# Designing a minibinder for a mycobacterial MPT63-like protein

A phenylalanine sits on a loop of our target, just beyond a strand bearing more aromatic rings. It belongs to an MPT63-like domain-containing protein from the Mycobacteriaceae, and our starting design is a helical minibinder of 81 residues modelled against it.

Target sequence: MLAGPQSSCTSSAAAAPIDLRTVEVKVGKVAGRAGESAQVTMTYTGGPPATGTVLWSLLATNPAGSTVQLGYKTLDGQKAGYFYFLFAEGTQHNMDGFADTDTPGEIGMILPQAGLDALGPVWWWSAAVNVDGLDIDFCPDPA

Starting binder: ESFMARLPAGFLREHGAALEKMSQADIRAAMEKLLKRYVAEARREGIDVKEALGKDLSEDDVFEHGVNAMNFIKRMRKAAR

Predicted starting complex, target first:
């Protein structure tokens, strides 16, 4: 578990077909967005398989137990979801656009201010990559 | 009350003591059974299943969110030790 709002991890455990290497979380203003957002950048080796589902996620929680998931999901290589999920409300909030995949081996995602509002100033997070419904790698490495 | 509001507490009530030892496949199988039970209960009671699932959420969406929550809680418990 890593503390928001500014932190990063490295993953030492090998995984396939996607091997997470680093995840960085930076809270701040993002061009074209109101308020503050969390910029989440994951680096990896390997890559998403051509078929099946991939879910890139950051799950975060605070002292009150308020939990938020930031998720980017693909099916057969095509966007199937880009959302944040507020567990306290049981609601999925879909976002327009795509994760940033312009740099090979890197994926960028944004948690908007509404997700940060649900977390407040003190929170912890972990990242996971899920292939075909199973978490195959994590950052930080699980205990 | 929505299924998503009930699922985490219900799952932890039935499986919480064993959660750290459950594989991801175990969690998925148990979540599937629990959600199907909630759906069946809702139908017997005349509750609208689509409404209980939540706005714009399919049964598969609720299942996946439930599994993600339990996998995350499992990781949180291990990290706190």
């Amino acid at each position: 578990m890593l503390a928001g709002p500014q932190s990063s991890c490295t993953s030492s455990a090998a995984a396939a077909p996607i091997d997470l290497r680093t995840v960085e979380v930076k809270v701040g203003k993002v061009a074209g967005r109101a308020g503050e957002s969390a910029q989440v950048t994951m680096t990896y080796t390997g890559g998403p398989p051509a078929t099946g589902t991939v879910l890139w996620s950051l799950l975060a929680t605070n002292p009150a137990g308020s939990t938020v998931q930031l998720g980017y999901k693909t099916l057969d290589g095509q966007k199937a979801g880009y959302f944040y999920f507020l567990f306290a409300e049981g609601t999925q909030h879909n976002m327009d656009g795509f994760a940033d995949t312009d740099t090979p081996g890197e994926i960028g995602m944004i948690l908007p201010q509404a997700g940060l509002d649900a977390l407040g100033p003190v929170w912890w997070w972990s990242a996971a990559v899920n292939v075909d419904g199973l978490d195959i790698d994590f950052c930080p490495d699980p205990a | 009350e929505s299924f998503m509001a009930r699922l985490p507490a219900g799952f932890l009530r039935e499986h919480g003591a064993a959660l750290e030892k459950m594989s991801q496949a175990d969690i998925r199988a148990a979540m599937e059974k629990l959600l199907k039970r909630y759906v069946a209960e809702a139908r017997r009671e005349g509750i609208d299943v689509k409404e209980a699932l939540g706005k714009d959420l399919s049964e598969d969406d609720v299942f996946e969110h439930g599994v993600n929550a339990m996998n995350f809680i499992k990781r949180m418990r291990k990290a706190a030790r």

That loop residue is the target's F87, and its aromatic neighbors are F83 and F85. The binder meets the site mainly through helix 4, with further contacts from helices 1 and 2 and a loop. Every structure and binding effect here is computed, not measured. Each mutant carries one substitution in the binder and is compared with the current lead, the best design up to that point.

## 1. M76D

With M76D, predicted binding drops sharply. The binder's M76, on helix 4, rests against the target's M1 and T61, whereas the mutant cannot be placed reliably on the target. Aspartate is short and charged, so it is probably a poor substitute for methionine's flexible, greasy reach.

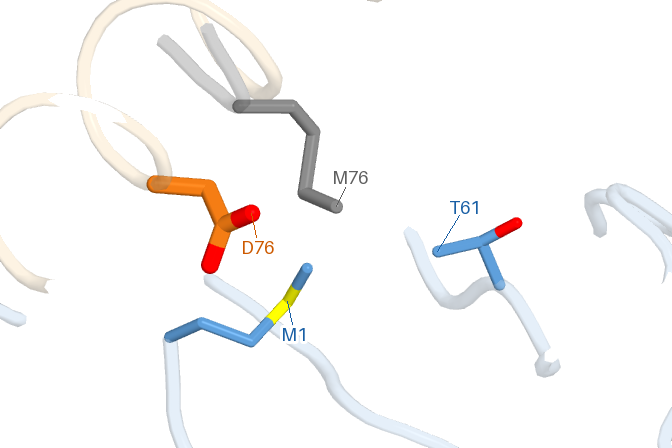
M76D beside the target's M1 and T61, with the old side chain in gray, the new one in orange and target residues in blue. In every panel, a dashed line is a polar contact in that particular model; some don't hold up in repeat predictions, and the text doesn't count them.

## 2. H65L

The H65L variant is predicted to bind far less strongly. On helix 4, H65 lies against the target's F83 and F85 and hydrogen bonds to its Q92. With leucine, no convincing complex emerges. Leucine could suit the aromatic neighbors, but it offers Q92 no polar partner, which may be the problem.

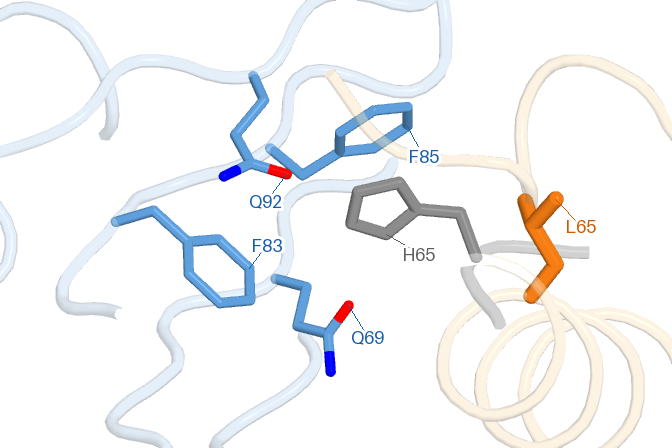
H65L laid onto the earlier design's pose, with the target's Q69, F83, F85 and Q92.

## 3. N68E

Let's talk about N68E. It badly hurts predicted binding. N68, also on helix 4, only brushes the target's L55, L59, Q69 and N130, yet glutamate leaves the binding mode uncertain. A plausible reading is that a negative charge is costly beside leucines and neutral amides, with nothing to balance it.

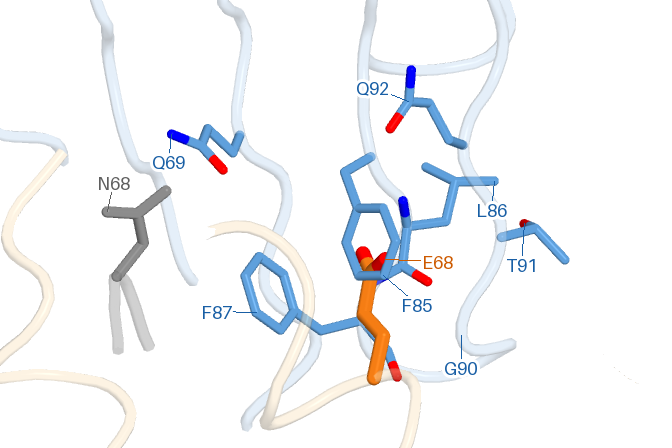
N68E laid onto the earlier design's pose, with target residues including Q69, F85, F87 and Q92.

## 4. R28Y

The model suggests that R28Y leaves affinity much lower than before. R28, on helix 2, lies against the target's G133 and hydrogen bonds to its backbone. The tyrosine mutant finds no dependable placement. Glycine leaves the backbone accessible, and a rigid ring may not reach it as arginine's flexible, donor-rich side chain does.

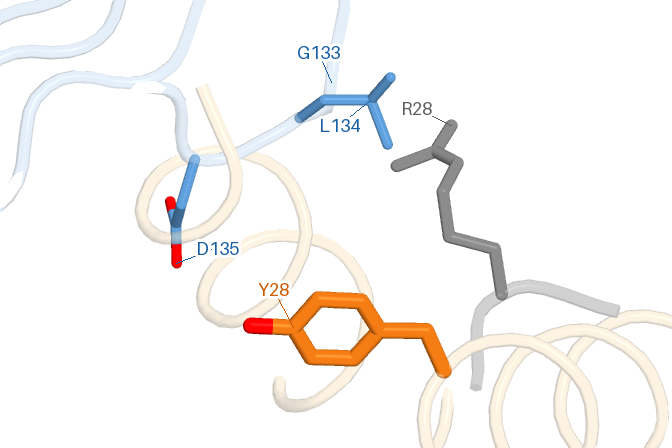
R28Y laid onto the earlier design's pose, with the target's G133, L134 and D135.

## 5. N68D

For N68D, computed affinity is far below that of the current lead. Asparagine's light contacts with the target's L55, L59, Q69 and N130 give way to an unresolved complex. Aspartate is almost the same size as asparagine, so this points to charge rather than bulk.

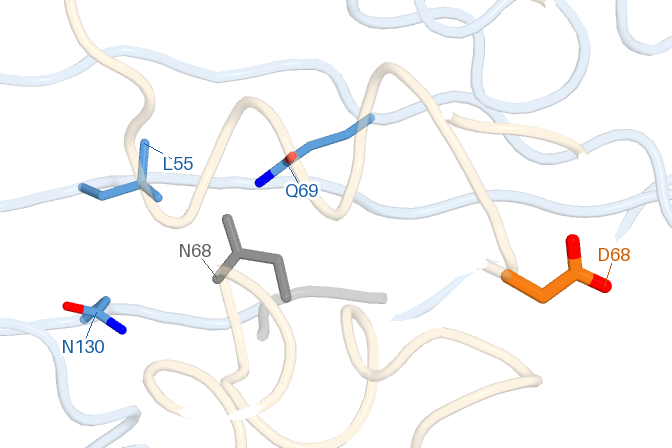
N68D laid onto the earlier design's pose, with the target's L55, Q69 and N130.

## 6. I73E

Compared with the current lead, the binder carrying I73E shows a gain in predicted affinity. Neither isoleucine nor glutamate at this helix 4 position keeps a lasting contact with the target, so the contacts do not explain the gain. Glutamate may simply suit the binder's own surface better. I73E is carried forward.

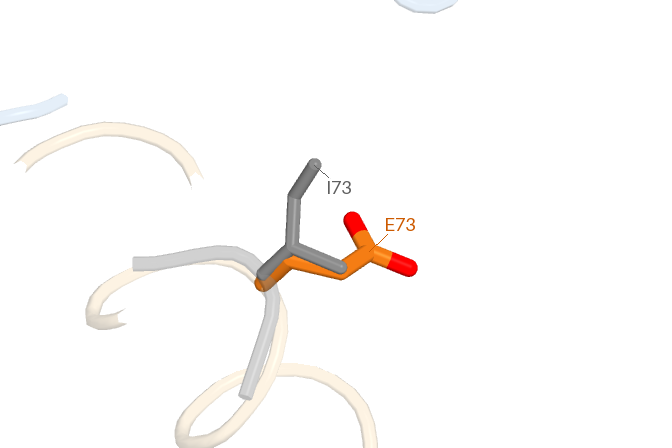
I73E, with no target residue close enough to be drawn.

## 7. R75E

What happens to modelled binding with R75E is that it plunges. From helix 4, R75 forms a salt bridge with the target's D135, hydrogen bonds to S126 and leans on F138. The mutant has no trustworthy binding mode. Reversing the charge likely turns attraction to D135 into repulsion, and the shorter side chain may miss the other partners.

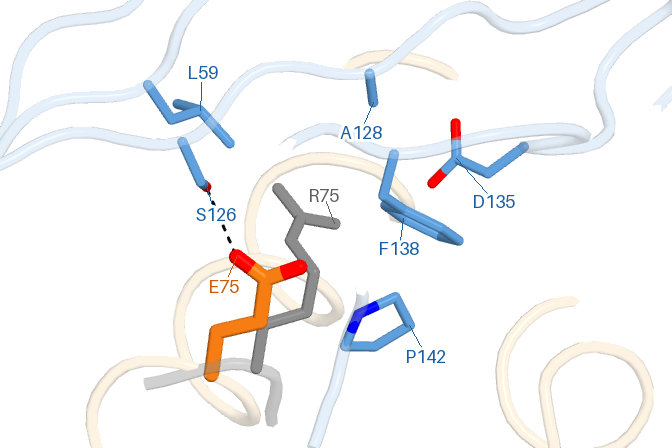
R75E with target residues including S126, D135 and F138.

## 8. A69L

The A69L variant probably binds more strongly, going by the prediction. Alanine at this helix 4 position touches the target's F87, while leucine keeps that contact and also reaches T67. The larger nonpolar side chain appears to fill space that alanine leaves open. A69L joins I73E in the current lead.

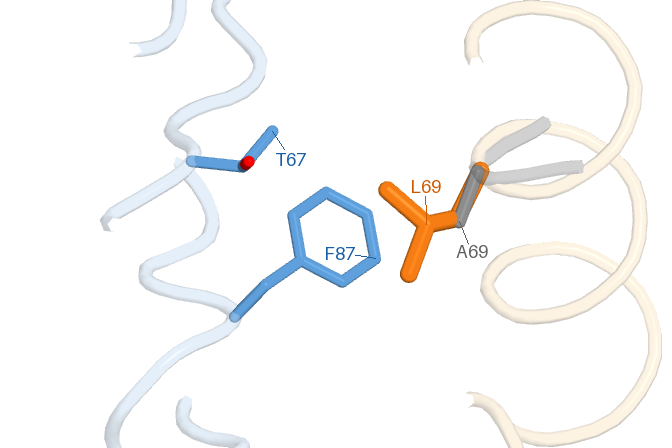
A69L with the target's T67 and F87.

## 9. H65F

Next comes H65F, which is expected to do serious harm to binding. Histidine's contacts with the target's F83, F85 and Q92 give way to a complex the model cannot settle. Phenylalanine keeps a flat ring but, like leucine, cannot make the hydrogen bond to Q92. Together, the two mutants suggest that histidine's polar nitrogens matter.

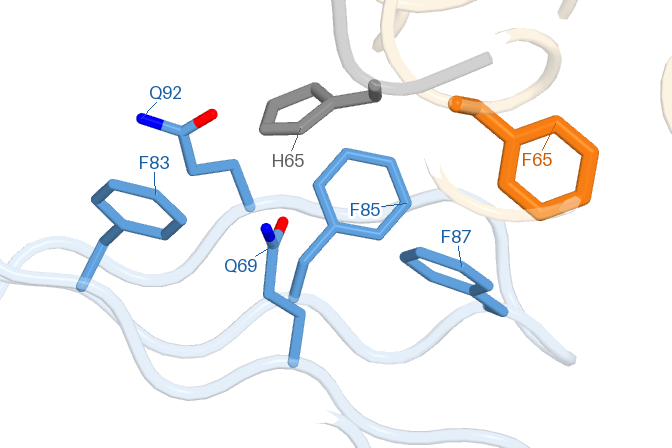
H65F with the target's Q69, F83, F85, F87 and Q92.

## 10. N68Q

The model suggests that N68Q leaves affinity about where it was. Where asparagine grazes the target's L55, L59, Q69 and N130, glutamine makes firmer contact with L55. Since glutamine is the size of glutamate, its tolerance supports the idea that negative charge is the trouble here. The current lead keeps N68.

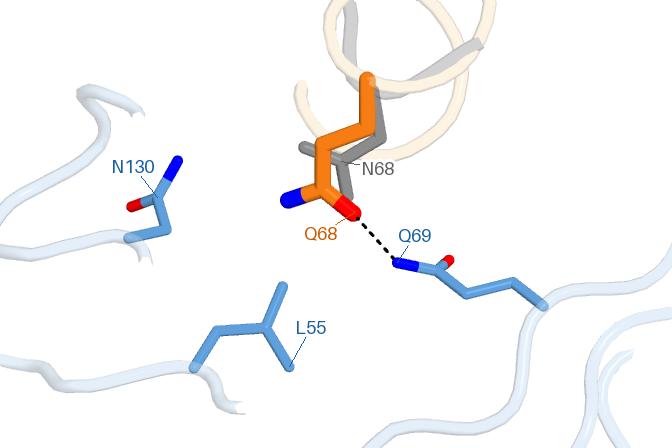
N68Q with the target's L55, Q69 and N130.

## 11. F72N

F72N puts predicted affinity far below the current lead's. The ring of F72, on helix 4, nestles among the target's M1, L59, A60, T61 and T67. Asparagine retains only L59 and adds a hydrogen bond to the target's Q69.

The binder also shifts. Its M4 leaves the target's F85 and F87, and its Q24 leaves L134, while its P8 meets F85 and its L12 meets both F85 and F87. These new contacts apparently cannot make up for the loss of a broad nonpolar anchor.

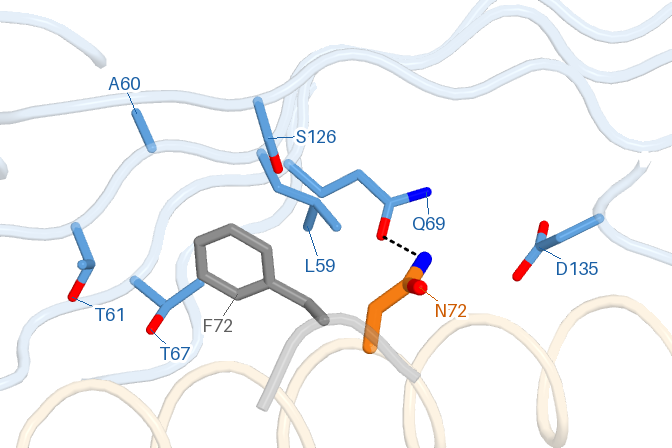
F72N with target residues including L59, A60, T61, T67 and Q69.

## 12. R28E

Relative to the current lead, the binder carrying R28E shows a large loss of computed affinity. Arginine hydrogen bonds to the backbone of the target's G133, and with glutamate the docking becomes unreliable. Glutamate has no donor to offer a backbone carbonyl, and nearby D135 may repel it. As with tyrosine, the likely loss is arginine's long-reaching donor group.

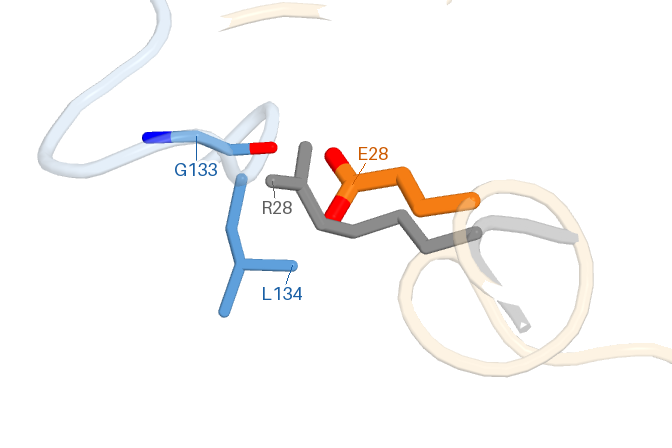
R28E laid onto the earlier design's pose, with the target's G133 and L134.

## 13. Q24R

With Q24R, predicted binding falls steeply. Q24, on helix 2, fits against the target's L134 and D135 and hydrogen bonds to the D135 backbone. The arginine mutant yields no credible complex. A positive charge near an aspartate might look attractive, but the existing hydrogen bond is to the main chain, and arginine may be too long to reproduce it.

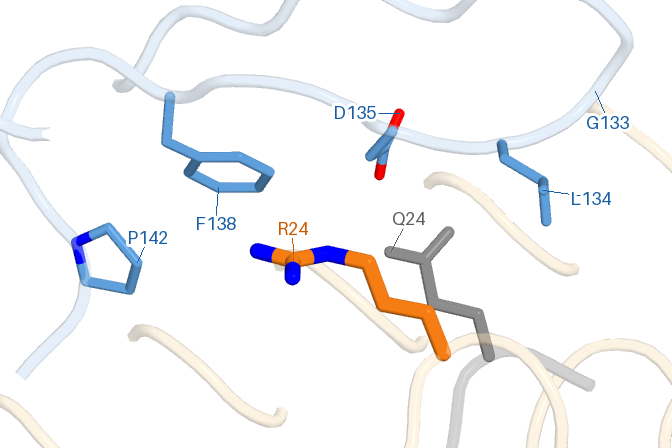
Q24R with target residues including L134, D135 and F138.

## 14. M76D

The M76D variant, now built on a lead containing I73E and A69L, is again predicted to bind much less strongly. Here methionine touches the target's M1, and aspartate once more leaves the binder's placement in doubt. The gains elsewhere do not seem to offset putting a short, charged group against that nonpolar side chain.

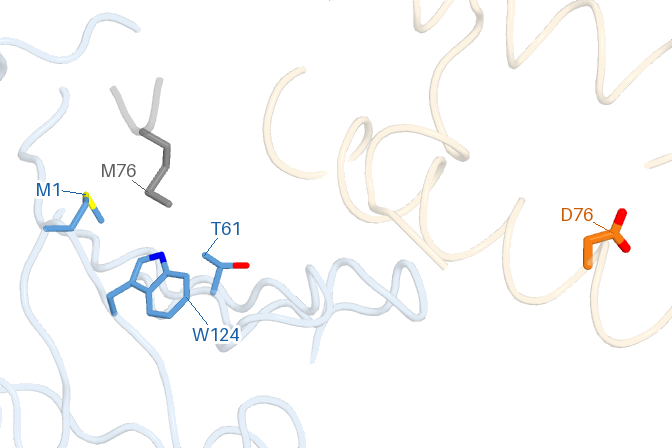
M76D laid onto the earlier design's pose, with the target's M1, T61 and W124.

## 15. L69Q

Let's turn to L69Q. It hurts modelled binding. Leucine contacts the target's T67 and F87, while glutamine, like the original alanine, touches only F87. A salt bridge from the binder's E64 to the target's K73, also seen in the starting design, reappears without rescuing the mutant. This position seems to want both bulk and nonpolar character, so L69 stays.

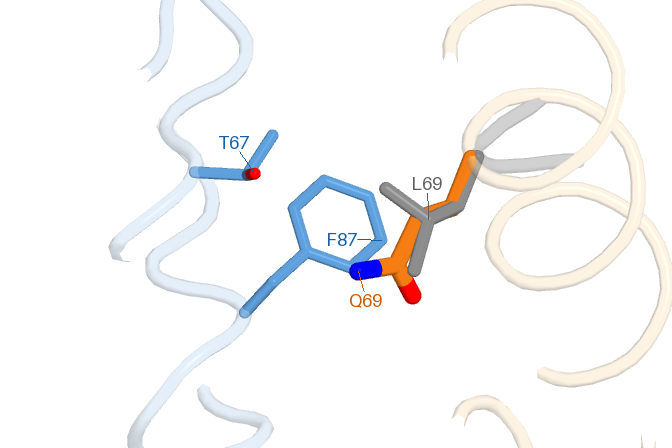
L69Q with the target's T67 and F87.

## 16. F72I

The model suggests that F72I leaves affinity far lower than before. Phenylalanine spans the target's M1, L59, A60, T61 and T67, but the isoleucine mutant has no well-defined place on the target. Taken with F72N, this implies that being hydrophobic is not enough, and that the ring's size and flat shape count too.

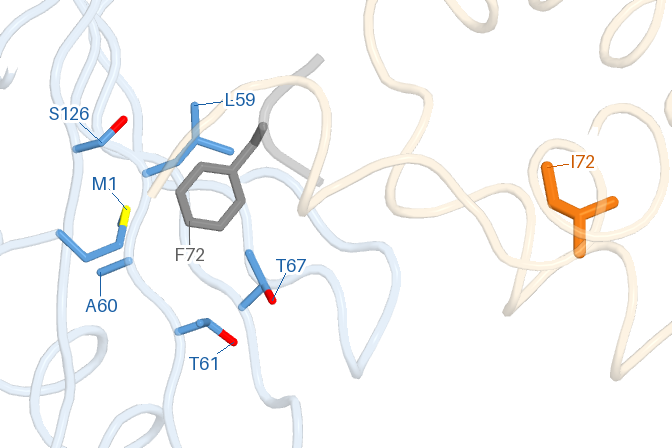
F72I laid onto the earlier design's pose, with the target's M1, L59, A60, T61, T67 and S126.

## 17. M4L

For M4L, expected affinity is much lower than the current lead's. M4, on helix 1, tucks against the target's F85, F87 and G90, and even this conservative substitution leaves the complex uncertain. Branched leucine may not fit where methionine's slender chain and polarizable sulfur lie against the rings.

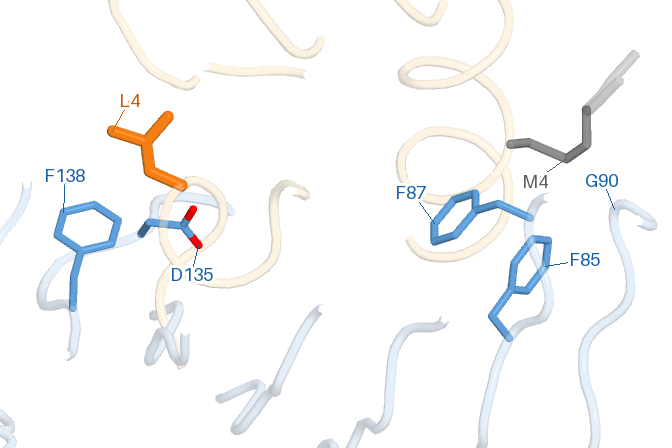
M4L laid onto the earlier design's pose, with target residues including F85, F87 and G90.

## 18. Q24K

Against the current lead, the binder carrying Q24K shows a major loss of predicted affinity. Glutamine's fit against the target's L134 and D135, backbone hydrogen bond included, gives way to no reliable arrangement. Lysine and arginine are both longer and positively charged, so the spot appears to prefer a neutral amide of glutamine's length.

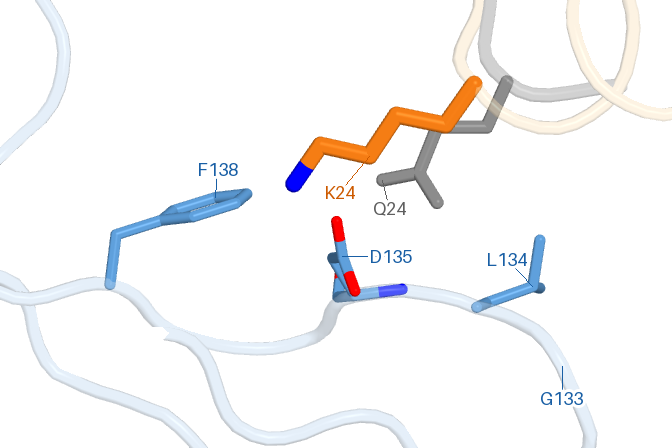
Q24K laid onto the earlier design's pose, with the target's G133, L134, D135 and F138.

## 19. K55P

What happens to predicted binding with K55P is that it goes up. The binder's K55 lies in a loop and makes no persistent target contact, and proline only skims the target's Q92. So light a touch hardly explains the gain. Proline restricts the backbone and may steady the loop, which also carries the binder's L57, a partner of Q92. K55P is carried forward.

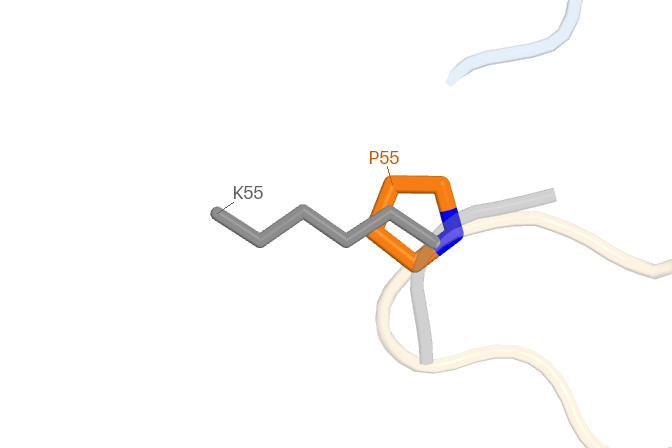
K55P, with no target residue near enough to be drawn.

## What this target wants

The best design combines I73E, A69L and K55P. It is predicted to bind far better than the starting design, with a confidently modelled interface.

Final binder: ESFMARLPAGFLREHGAALEKMSQADIRAAMEKLLKRYVAEARREGIDVKEALGPDLSEDDVFEHGVNLMNFEKRMRKAAR

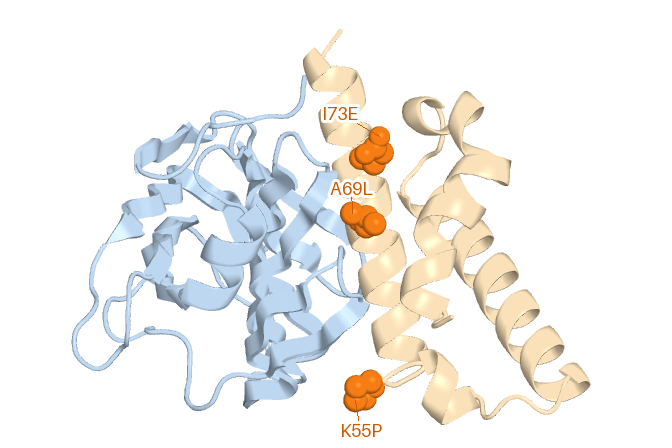
The whole final complex, with the target in pale blue, the binder in pale orange and the side chains that differ from the start as orange spheres.

The predictions favor an interface built around helix 4. It needs a broad aromatic ring at F72, facing the target's M1, L59, A60, T61 and T67, with methionine at 76 beside M1 and T61 and leucine at 69 against T67 and F87. At the target's aromatic patch, they favor the unbranched M4 of helix 1, along with H65, which combines ring contact with a hydrogen bond to the target's Q92.

Across the site, the favored binder residues are R75 for the target's D135, S126 and F138, and Q24 and R28 for backbone hydrogen bonds to D135 and G133. Binder position 68 accepts either neutral amide. The binder's L57 contact and E64 salt bridge are also present, though neither residue is varied here. With little or no direct contact, P55 and E73 are favored too, for reasons that remain uncertain.

The predictions argue against acidic residues at binder positions 28, 68, 75 and 76, long basic ones at 24, and purely nonpolar ones at 65. They also disfavor tyrosine at 28, glutamine at 69, smaller side chains at 72 and leucine at 4.